# Redesigning a minibinder against an FrmR-family regulator

Our target was a DNA-binding transcriptional regulator of the FrmR family, from Bacillaceae.

Target sequence: MKYDDNIKNRMKRIQGQISGVLKMMEEEKDCKDVVTQLSAVKSALDRTSALVVSKNLEACIRQADSDENAEKLINEAVNLLVKSR

Starting minibinder: GLRYTSADIKKTIDGFNILAELEDEDEEDDDDIDEAIKDLFAIALARMVDDDDEEMIRKLEKKEKEAEKLQKKLEKKYGKDGKKAIALVLAAQ

Folding the sequences together gives this model.
């Protein structure tokens, strides 16, 4: 799959968020503040993974050559969305 | 089953992409919105096809009973932009 700049930029932002959490830990920041930022990282990962599934489905459906193949692709996307927790 | 055109599937995908990109600026009393967005997308897609995975069907049936609650939660969180995006997610329904 070709990943566009939007998805890659979201991953770069998540990298920065993770680095920021490590810095907070090194600075011995309060647990509540660290956990709050970890929750933001988790939320960003969840949205990014769902966008990856959506973009992949869009590309694959465009190339599907039958209703049976389209249904298989949609079922796979549903599995990824539900199991990505 | 019913026919699902590439246009119907594209509307659902477009609606989800819009919804997933809405920013959350007020989080004081809200539930886990990222799960709601993913669940609504999964429900909309599952309604377009027959699902023969019994474990997945049971999980989705539980969430599907809460689909109206999910819609209301997302509409409250994102306002008019959310309503528009949700309408696209569910356009084939």
């Amino acid at each position: 799959m070709k990943y566009d700049d939007n998805i890659k930029n979201r991953m770069k932002r998540i990298q920065g968020q993770i680095s920021g959490v490590l810095k907070m830990m090194e600075e011995e920041k309060d647990c509540k503040d660290v956990v709050t930022q970890l929750s933001a990282v988790k939320s960003a990962l969840d949205r990014t993974s769902a966008l990856v599934v959506s973009k992949n489905l869009e590309a694959c459906i465009r190339q599907a050559d039958s209703d049976e193949n389209a249904e298989k692709l949609i079922n796979e996307a549903v599995n990824l969305l539900v199991k990505s927790r | 089953g019913l026919r699902y055109t590439s246009a119907d599937i594209k509307k659902t995908i477009d609606g989800f992409n819009i919804l997933a990109e809405l920013e959350d600026e007020d989080e004081e009393d809200d539930d886990d919105i990222d799960e709601a967005i993913k669940d609504l997308f999964a429900i909309a897609l599952a309604r377009m096809v027959d699902d023969d995975d019994e474990e997945m069907i049971r999980k989705l049936e539980k969430k599907e009973k809460e689909a109206e609650k999910l819609q209301k939660k997302l509409e409250k969180k994102y306002g008019k932009d959310g309503k528009k995006a949700i309408a696209l997610v569910l356009a084939a329904q």

Every structure and binding outcome here was predicted by computation rather than measured.

## D30Y and D31S

With D30Y and D31S, the predicted interface was better than that of the starting binder. Neither aspartate had held a steady contact. Now the binder's S31, in helix 2, formed a backbone hydrogen bond with target S43, while Y30, in the adjoining loop, only grazed that serine. The new bond may have helped, though we could not separate the swaps. This design became the parent, the best so far and the base for further swaps.

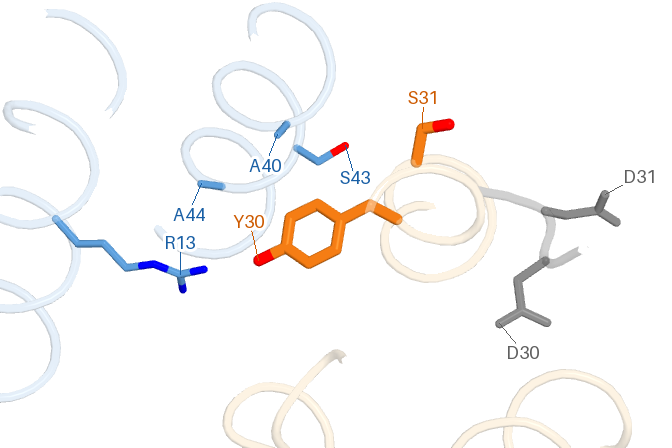
D30Y and D31S near target R13, A40, S43 and A44, with the old binder laid onto the new pose, old side chains gray, new ones orange and target residues blue. Dashes in these pictures mark polar contacts in a single prediction; only those that persist from model to model count as bonds in the text.

## S6K, A42V and A46M

The bottom line on S6K, A42V and A46M was improved predicted binding. In the binder's helix 1, S6 had made no lasting contact, but lysine reached target I61 and hydrogen-bonded to the backbone of I61 and A64. In helix 2, valine kept alanine's contact with target L81, and methionine settled against target V78, which alanine had only brushed. Longer reach and fuller hydrophobic contact were both plausible reasons. All three swaps went into the new parent.

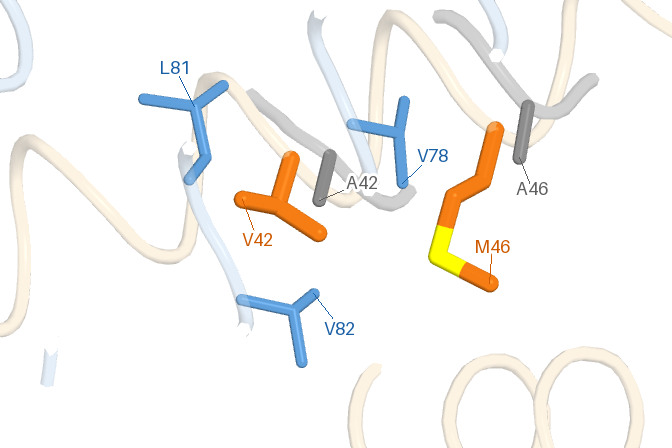
A42V and A46M beside target V78, L81 and V82.

## D14Q, A20M and E21A

Where D14Q, A20M and E21A were made, all in helix 1, predicted affinity slipped. Glutamine removed a negative charge from beside target E58, which sounded useful. But methionine, though it lay against target R47 and L51, lost the backbone hydrogen bonds that A20 had made to target R10 and R47. And alanine gave up E21's salt bridge with target K55. Those losses may have outweighed any relief, and we kept the parent.

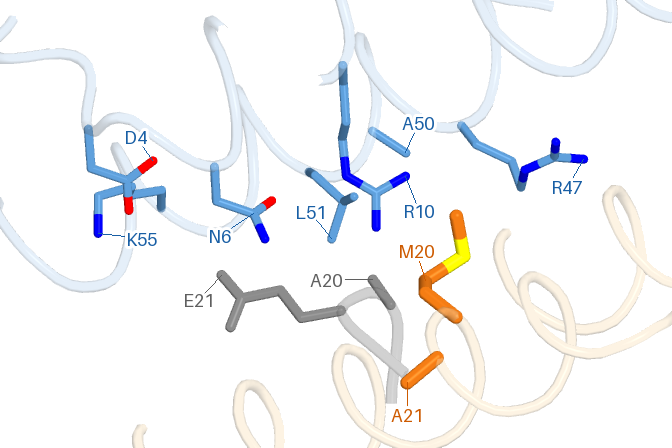
A20M and E21A among target N6, R10, R47, L51 and K55.

## F16Y, L45I and E55L

The F16Y, L45I and E55L swaps together hurt predicted binding. Tyrosine kept the binder's helix 1 against target A50, L51 and S54, and even added a hydrogen bond to R47. In helix 2, leucine had spanned target L57, I74 and V78, whereas isoleucine met only A77 and V78. Binder position 55, in helix 3, stayed clear of the target. The binder's N17 also lost its hydrogen bond to target S54, so no single culprit stood out.

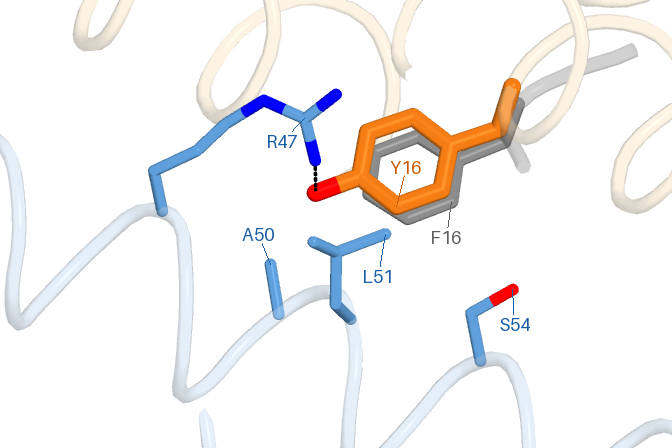
F16Y beside target R47, A50, L51 and S54.

## I9L and D34E

With I9L and D34E, the predicted interface was far worse than the parent's. Both swaps looked conservative, and leucine in helix 1 did keep the contacts with target I61 and I74. In helix 2, however, glutamate still touched target S43 and R47 but lost aspartate's salt bridge to R47. The charge was unchanged, so one extra carbon may have put the carboxylate in the wrong place.

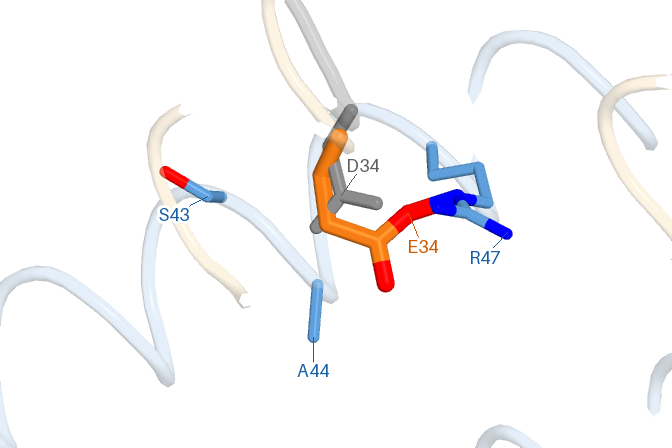
D34E beside target S43, A44 and R47.

## D34K and V49E

The bottom line on D34K and V49E was much poorer predicted binding. The complex could not be modelled reliably, so we had only the old contacts to go on. Lysine put a positive charge where the binder had paired with target R47. Glutamate replaced a loop valine that had rested against target I74 and the acidic E71. Either swap could have introduced repulsion.

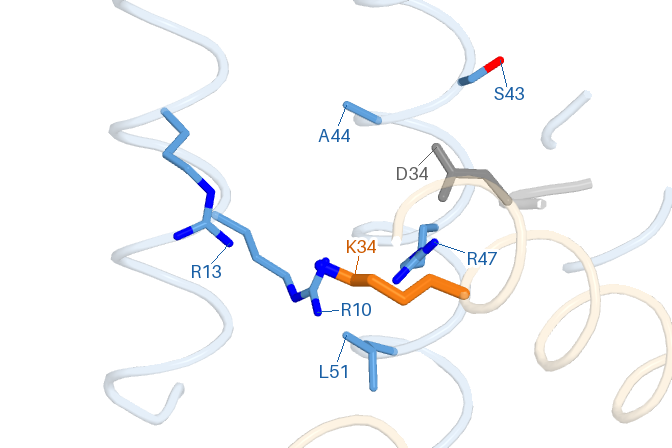
D34K near target R10, R13, S43 and R47, with the variant laid onto the earlier design's pose.

## D34E, L45I and D50S

Where D34E, L45I and D50S were made, predicted affinity fell steeply, and no trustworthy pose emerged. The binder's loop residue D50 had only skimmed target E71, while L45 had occupied the hydrophobic patch around target L57. Notice that both designs carrying D34E had now fared very badly with different companions, which cast suspicion on the longer acid.

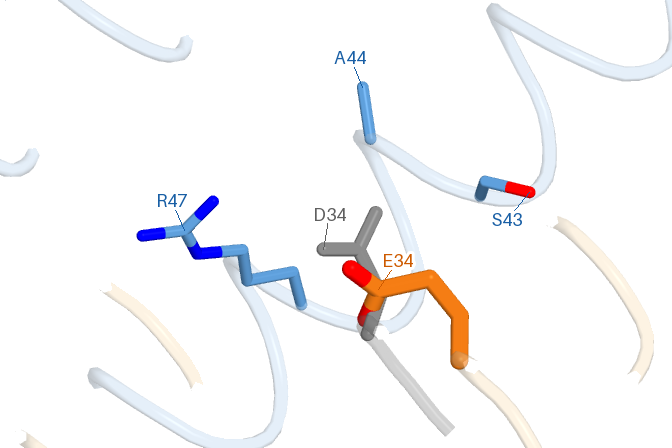
D34E with target S43, A44 and R47.

## L2K and A20E

The L2K and A20E swaps hurt predicted binding. Near the binder's N terminus, leucine had leaned on target D67 and E71, and lysine engaged neither, despite its opposite charge. Glutamate at binder position 20 replaced backbone hydrogen bonds with salt bridges to target R10 and R47. But the pose shifted, and the binder's K6 and N17 lost hydrogen bonds to target I61 and S54. The new salt bridges apparently did not cover those costs.

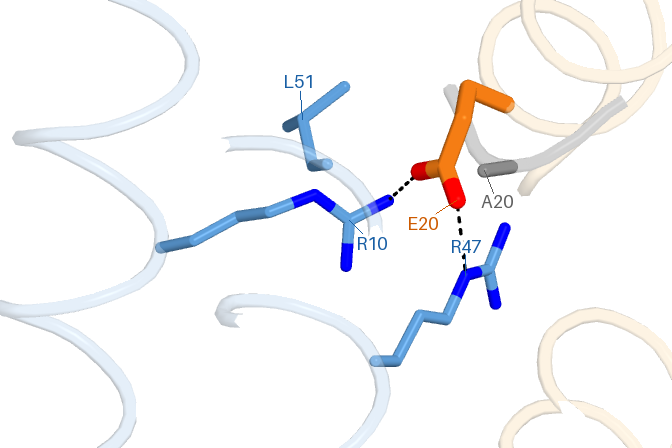
A20E beside target R10, R47 and L51.

## I13N, D24H and F41H

With I13N, D24H and F41H, the predicted interface was far worse than the parent's, and the binder's placement became uncertain. Its I13, in helix 1, had covered target L57 and E58, and its F41, in helix 2, had covered target S54 and L81. Making both more polar probably weakened the hydrophobic center. The loop swap D24H also removed an acid that had paired with target R47.

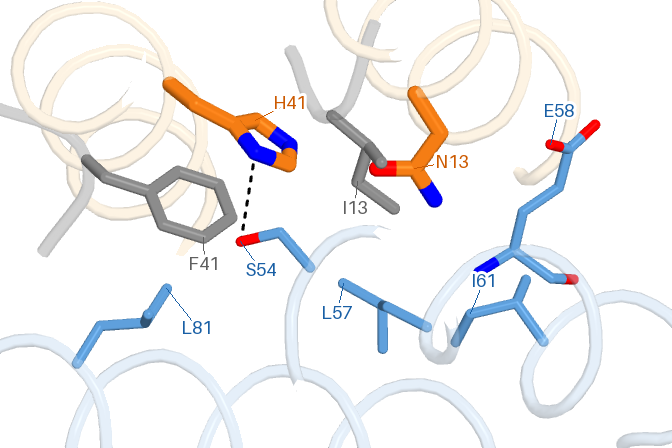
I13N and F41H near target S54, L57, E58 and L81.

## K6D, E21D and F41I

The bottom line on K6D, E21D and F41I was much poorer predicted binding. All three shortened a side chain. Aspartate at binder position 6 lost lysine's hold on target I61 and A64. Aspartate at 21 lost the salt bridge with target K55 and merely grazed R10. Isoleucine met target A50 in place of S54 and L81. Reach seemed to matter, even where charge or hydrophobicity was kept.

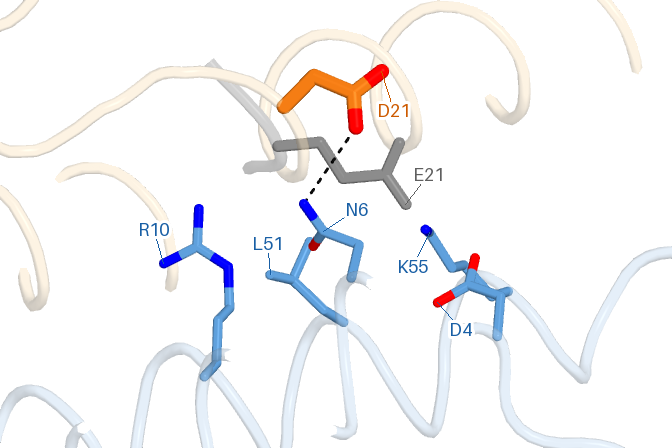
E21D among target N6, R10, L51 and K55.

## L2F, E28Y and D34Q

Where L2F, E28Y and D34Q were made, predicted affinity dropped sharply, leaving no dependable pose. The aromatics replaced two binder loop residues, one resting on target D67 and E71, the other just brushing T36, Q37 and A40. Glutamine removed the charge that had paired with target R47. Given the other swaps at binder position 34, this was the natural suspect, though not an isolated one.

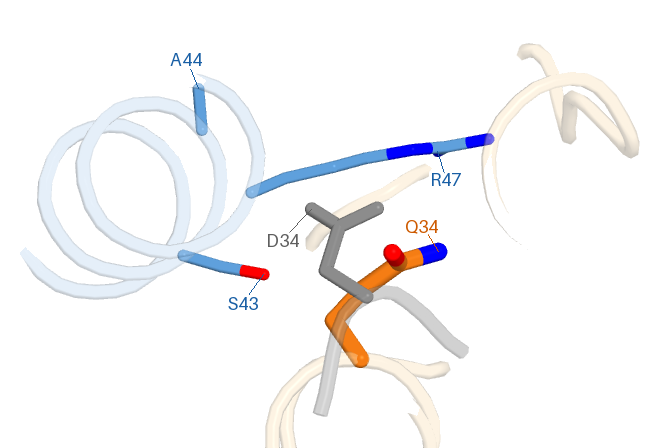
D34Q beside target S43, A44 and R47.

## F41W and M46V

The F41W and M46V swaps hurt predicted binding. Tryptophan kept target S54 and reached A50 and L57, but left L81. Meanwhile the binder's L45 lost target L57, and its D24 lost the salt bridge to target R47. Valine still touched target V78, as methionine had. The larger ring may have disturbed its neighbors' fit, although the smaller valine could also have contributed.

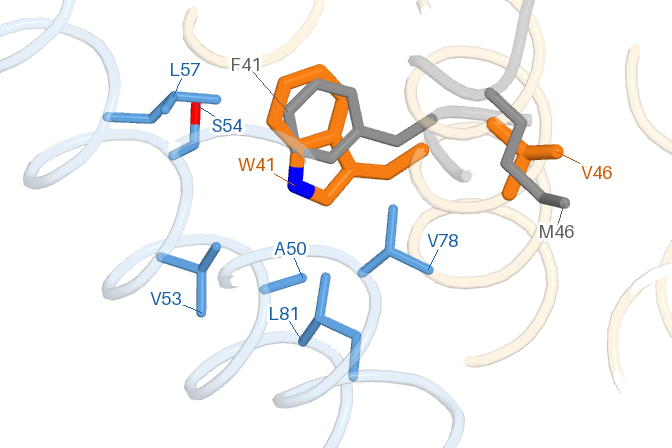
F41W and M46V against target A50, S54, L57, V78 and L81.

## I13K, E21R and F41S

With I13K, E21R and F41S, the predicted interface was far worse than the parent's, with no convincing bound arrangement. Lysine brought a charge to the binder's contact with target L57, arginine reversed the charge that had paired with target K55, and serine removed the ring covering target L81. Any of these could have been costly, and again we kept the parent.

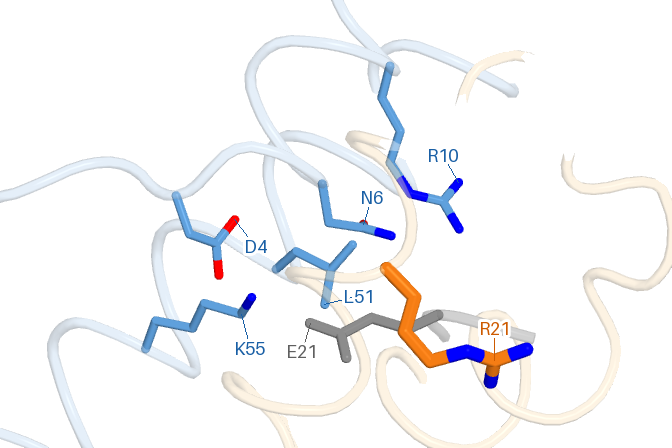
E21R near target D4, R10 and K55, with the variant laid onto the earlier design's pose.

## A20D and L45I

The bottom line on A20D and L45I was that predicted binding was essentially unaffected. Aspartate kept the backbone hydrogen bond to target R10, formed salt bridges with R10 and R47, and hydrogen-bonded to N6. Isoleucine again traded target L57 and I74 for A77, and the binder's N17 lost its bond to target S54. Gains and losses may have cancelled, so L45I was not ruinous in every setting. Neither swap was carried forward.

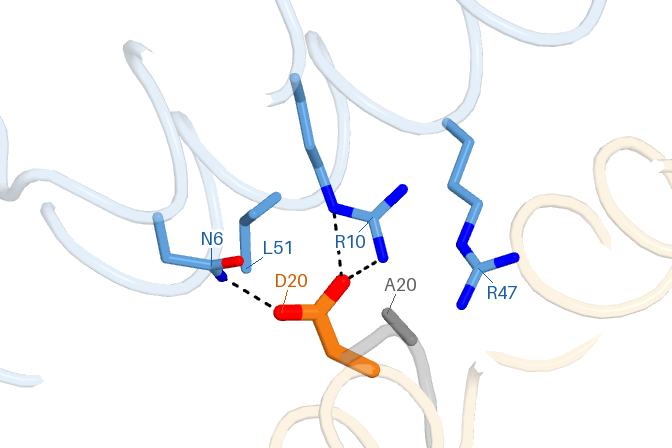
A20D among target N6, R10, R47 and L51.

## K6Y and L22Q

Where K6Y and L22Q were made, predicted affinity was roughly preserved. Tyrosine gave up lysine's hydrogen bonds but lay against target I61 and R62. In the loop after helix 1, glutamine made a backbone hydrogen bond to target R10, which leucine had only grazed. Binder position 6 thus seemed to need reach more than positive charge. The parent stayed.

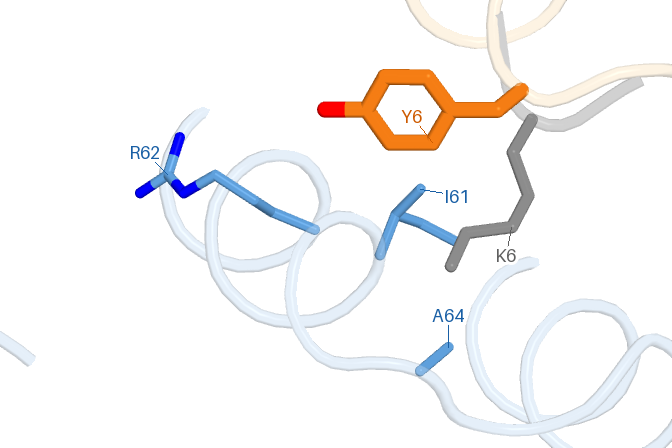
K6Y beside target I61, R62 and A64.

## K10E and K38V

The K10E and K38V swaps greatly helped predicted binding. The binder's K10, in helix 1, had sat near the similarly charged target R62. Glutamate removed that mismatch while making only slight contact, and the binder's K6 now touched R62 and hydrogen-bonded to its backbone.

In helix 2, K38 gave up a salt bridge with target D46 and a hydrogen bond to the L81 backbone, and valine nestled against A50 and R85 instead. Less repulsion and a compact nonpolar fit could each have contributed. This design became the parent.

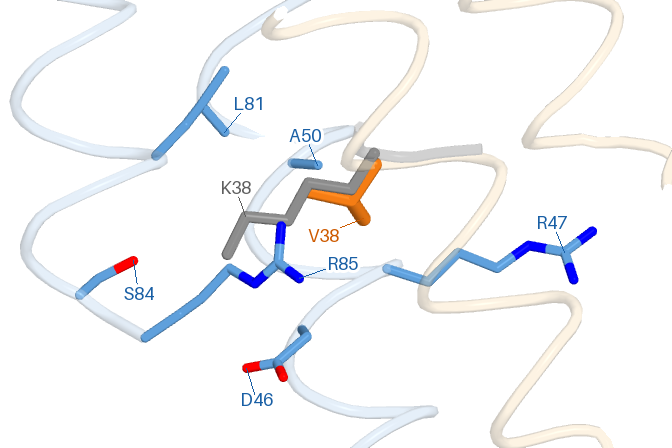
K38V among target D46, A50, L81 and R85.

## F16Y, D34K and L45I

With F16Y, D34K and L45I, the predicted interface was far worse than the new parent's, and no reliable pose was found. Here the binder's D34 had made hydrogen bonds to target S43 and the A44 backbone, as well as its salt bridge to R47. F16Y and L45I had appeared together before with a milder loss, on an earlier parent, so the charge reversal was the likeliest cause.

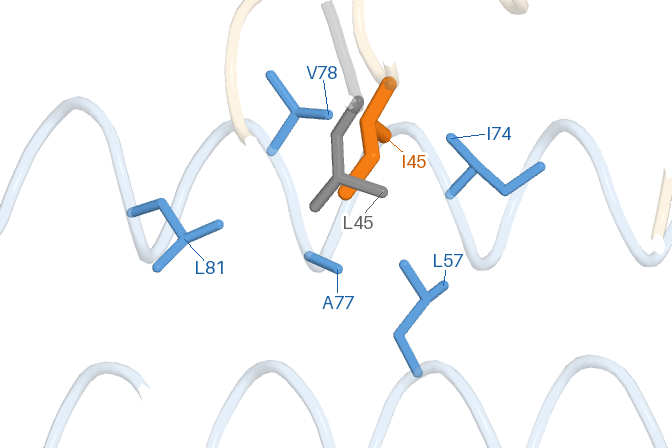
L45I beside target L57, I74, A77 and V78.

## E10Y, F16N and D29Y

The bottom line on E10Y, F16N and D29Y was much poorer predicted binding. Both tyrosines replaced faint contacts with fuller ones, Y10 with target E58 and R62, and the loop's Y29 with target R13, A40 and A44. But asparagine abandoned F16's contacts with target A50, L51 and S54 for a hydrogen bond to R47. Additions at the edges apparently could not make up for losing that central ring.

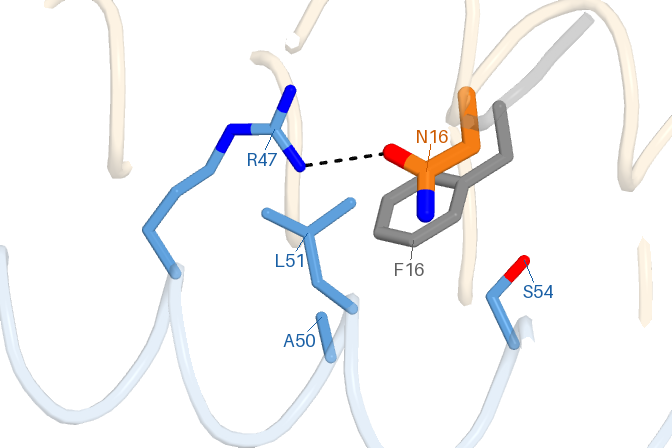
F16N beside target R47, A50, L51 and S54.

## What this target wanted

The best design overall came from K10E and K38V, added to D30Y, D31S, S6K, A42V and A46M. It had a confidently modelled interface and far better predicted binding than the starting binder.

Final sequence: GLRYTKADIEKTIDGFNILAELEDEDEEDYSDIDEAIVDLFVIALMRMVDDDDEEMIRKLEKKEKEAEKLQKKLEKKYGKDGKKAIALVLAAQ

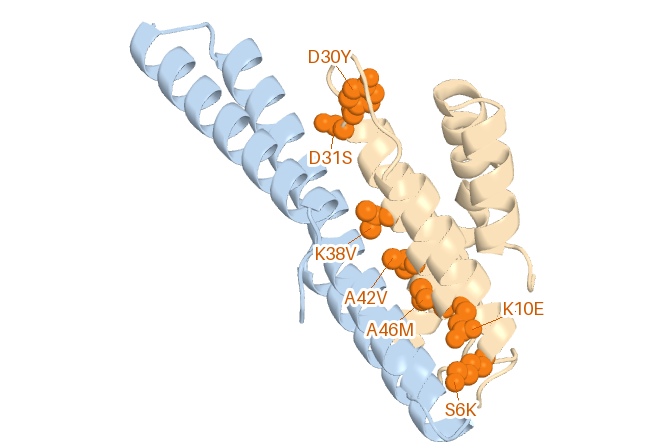
The final complex, with the target pale blue, the binder pale orange and side chains that differ from the start shown as orange spheres.

So what did the predictions favor? Remembering that swaps always came in groups, the first preference was a hydrophobic face. The binder's I9, I13, F16, V38, F41, V42, L45, M46 and V49 covered target A50, L51, L57, I61, I74, V78 and L81. Phenylalanine was favored at 16 and 41, where every design with a replacement lost ground.

The second was well-placed acids: binder D34 and D24 for target R47, E21 for K55, E23 for R13 and D39 for R85. Aspartate at 34 looked especially important, since every design with glutamate, glutamine or lysine there fared far worse.

Around these, the predictions favored a long side chain at binder position 6, alanine or aspartate at 20, and serine at 31 beside target S43. They favored glutamate at 10 and valine at 38 over the original lysines. The things to avoid were positive charges facing the target's arginines, polar swaps at binder positions 13, 16 and 41, and new peripheral contacts bought at the expense of the center.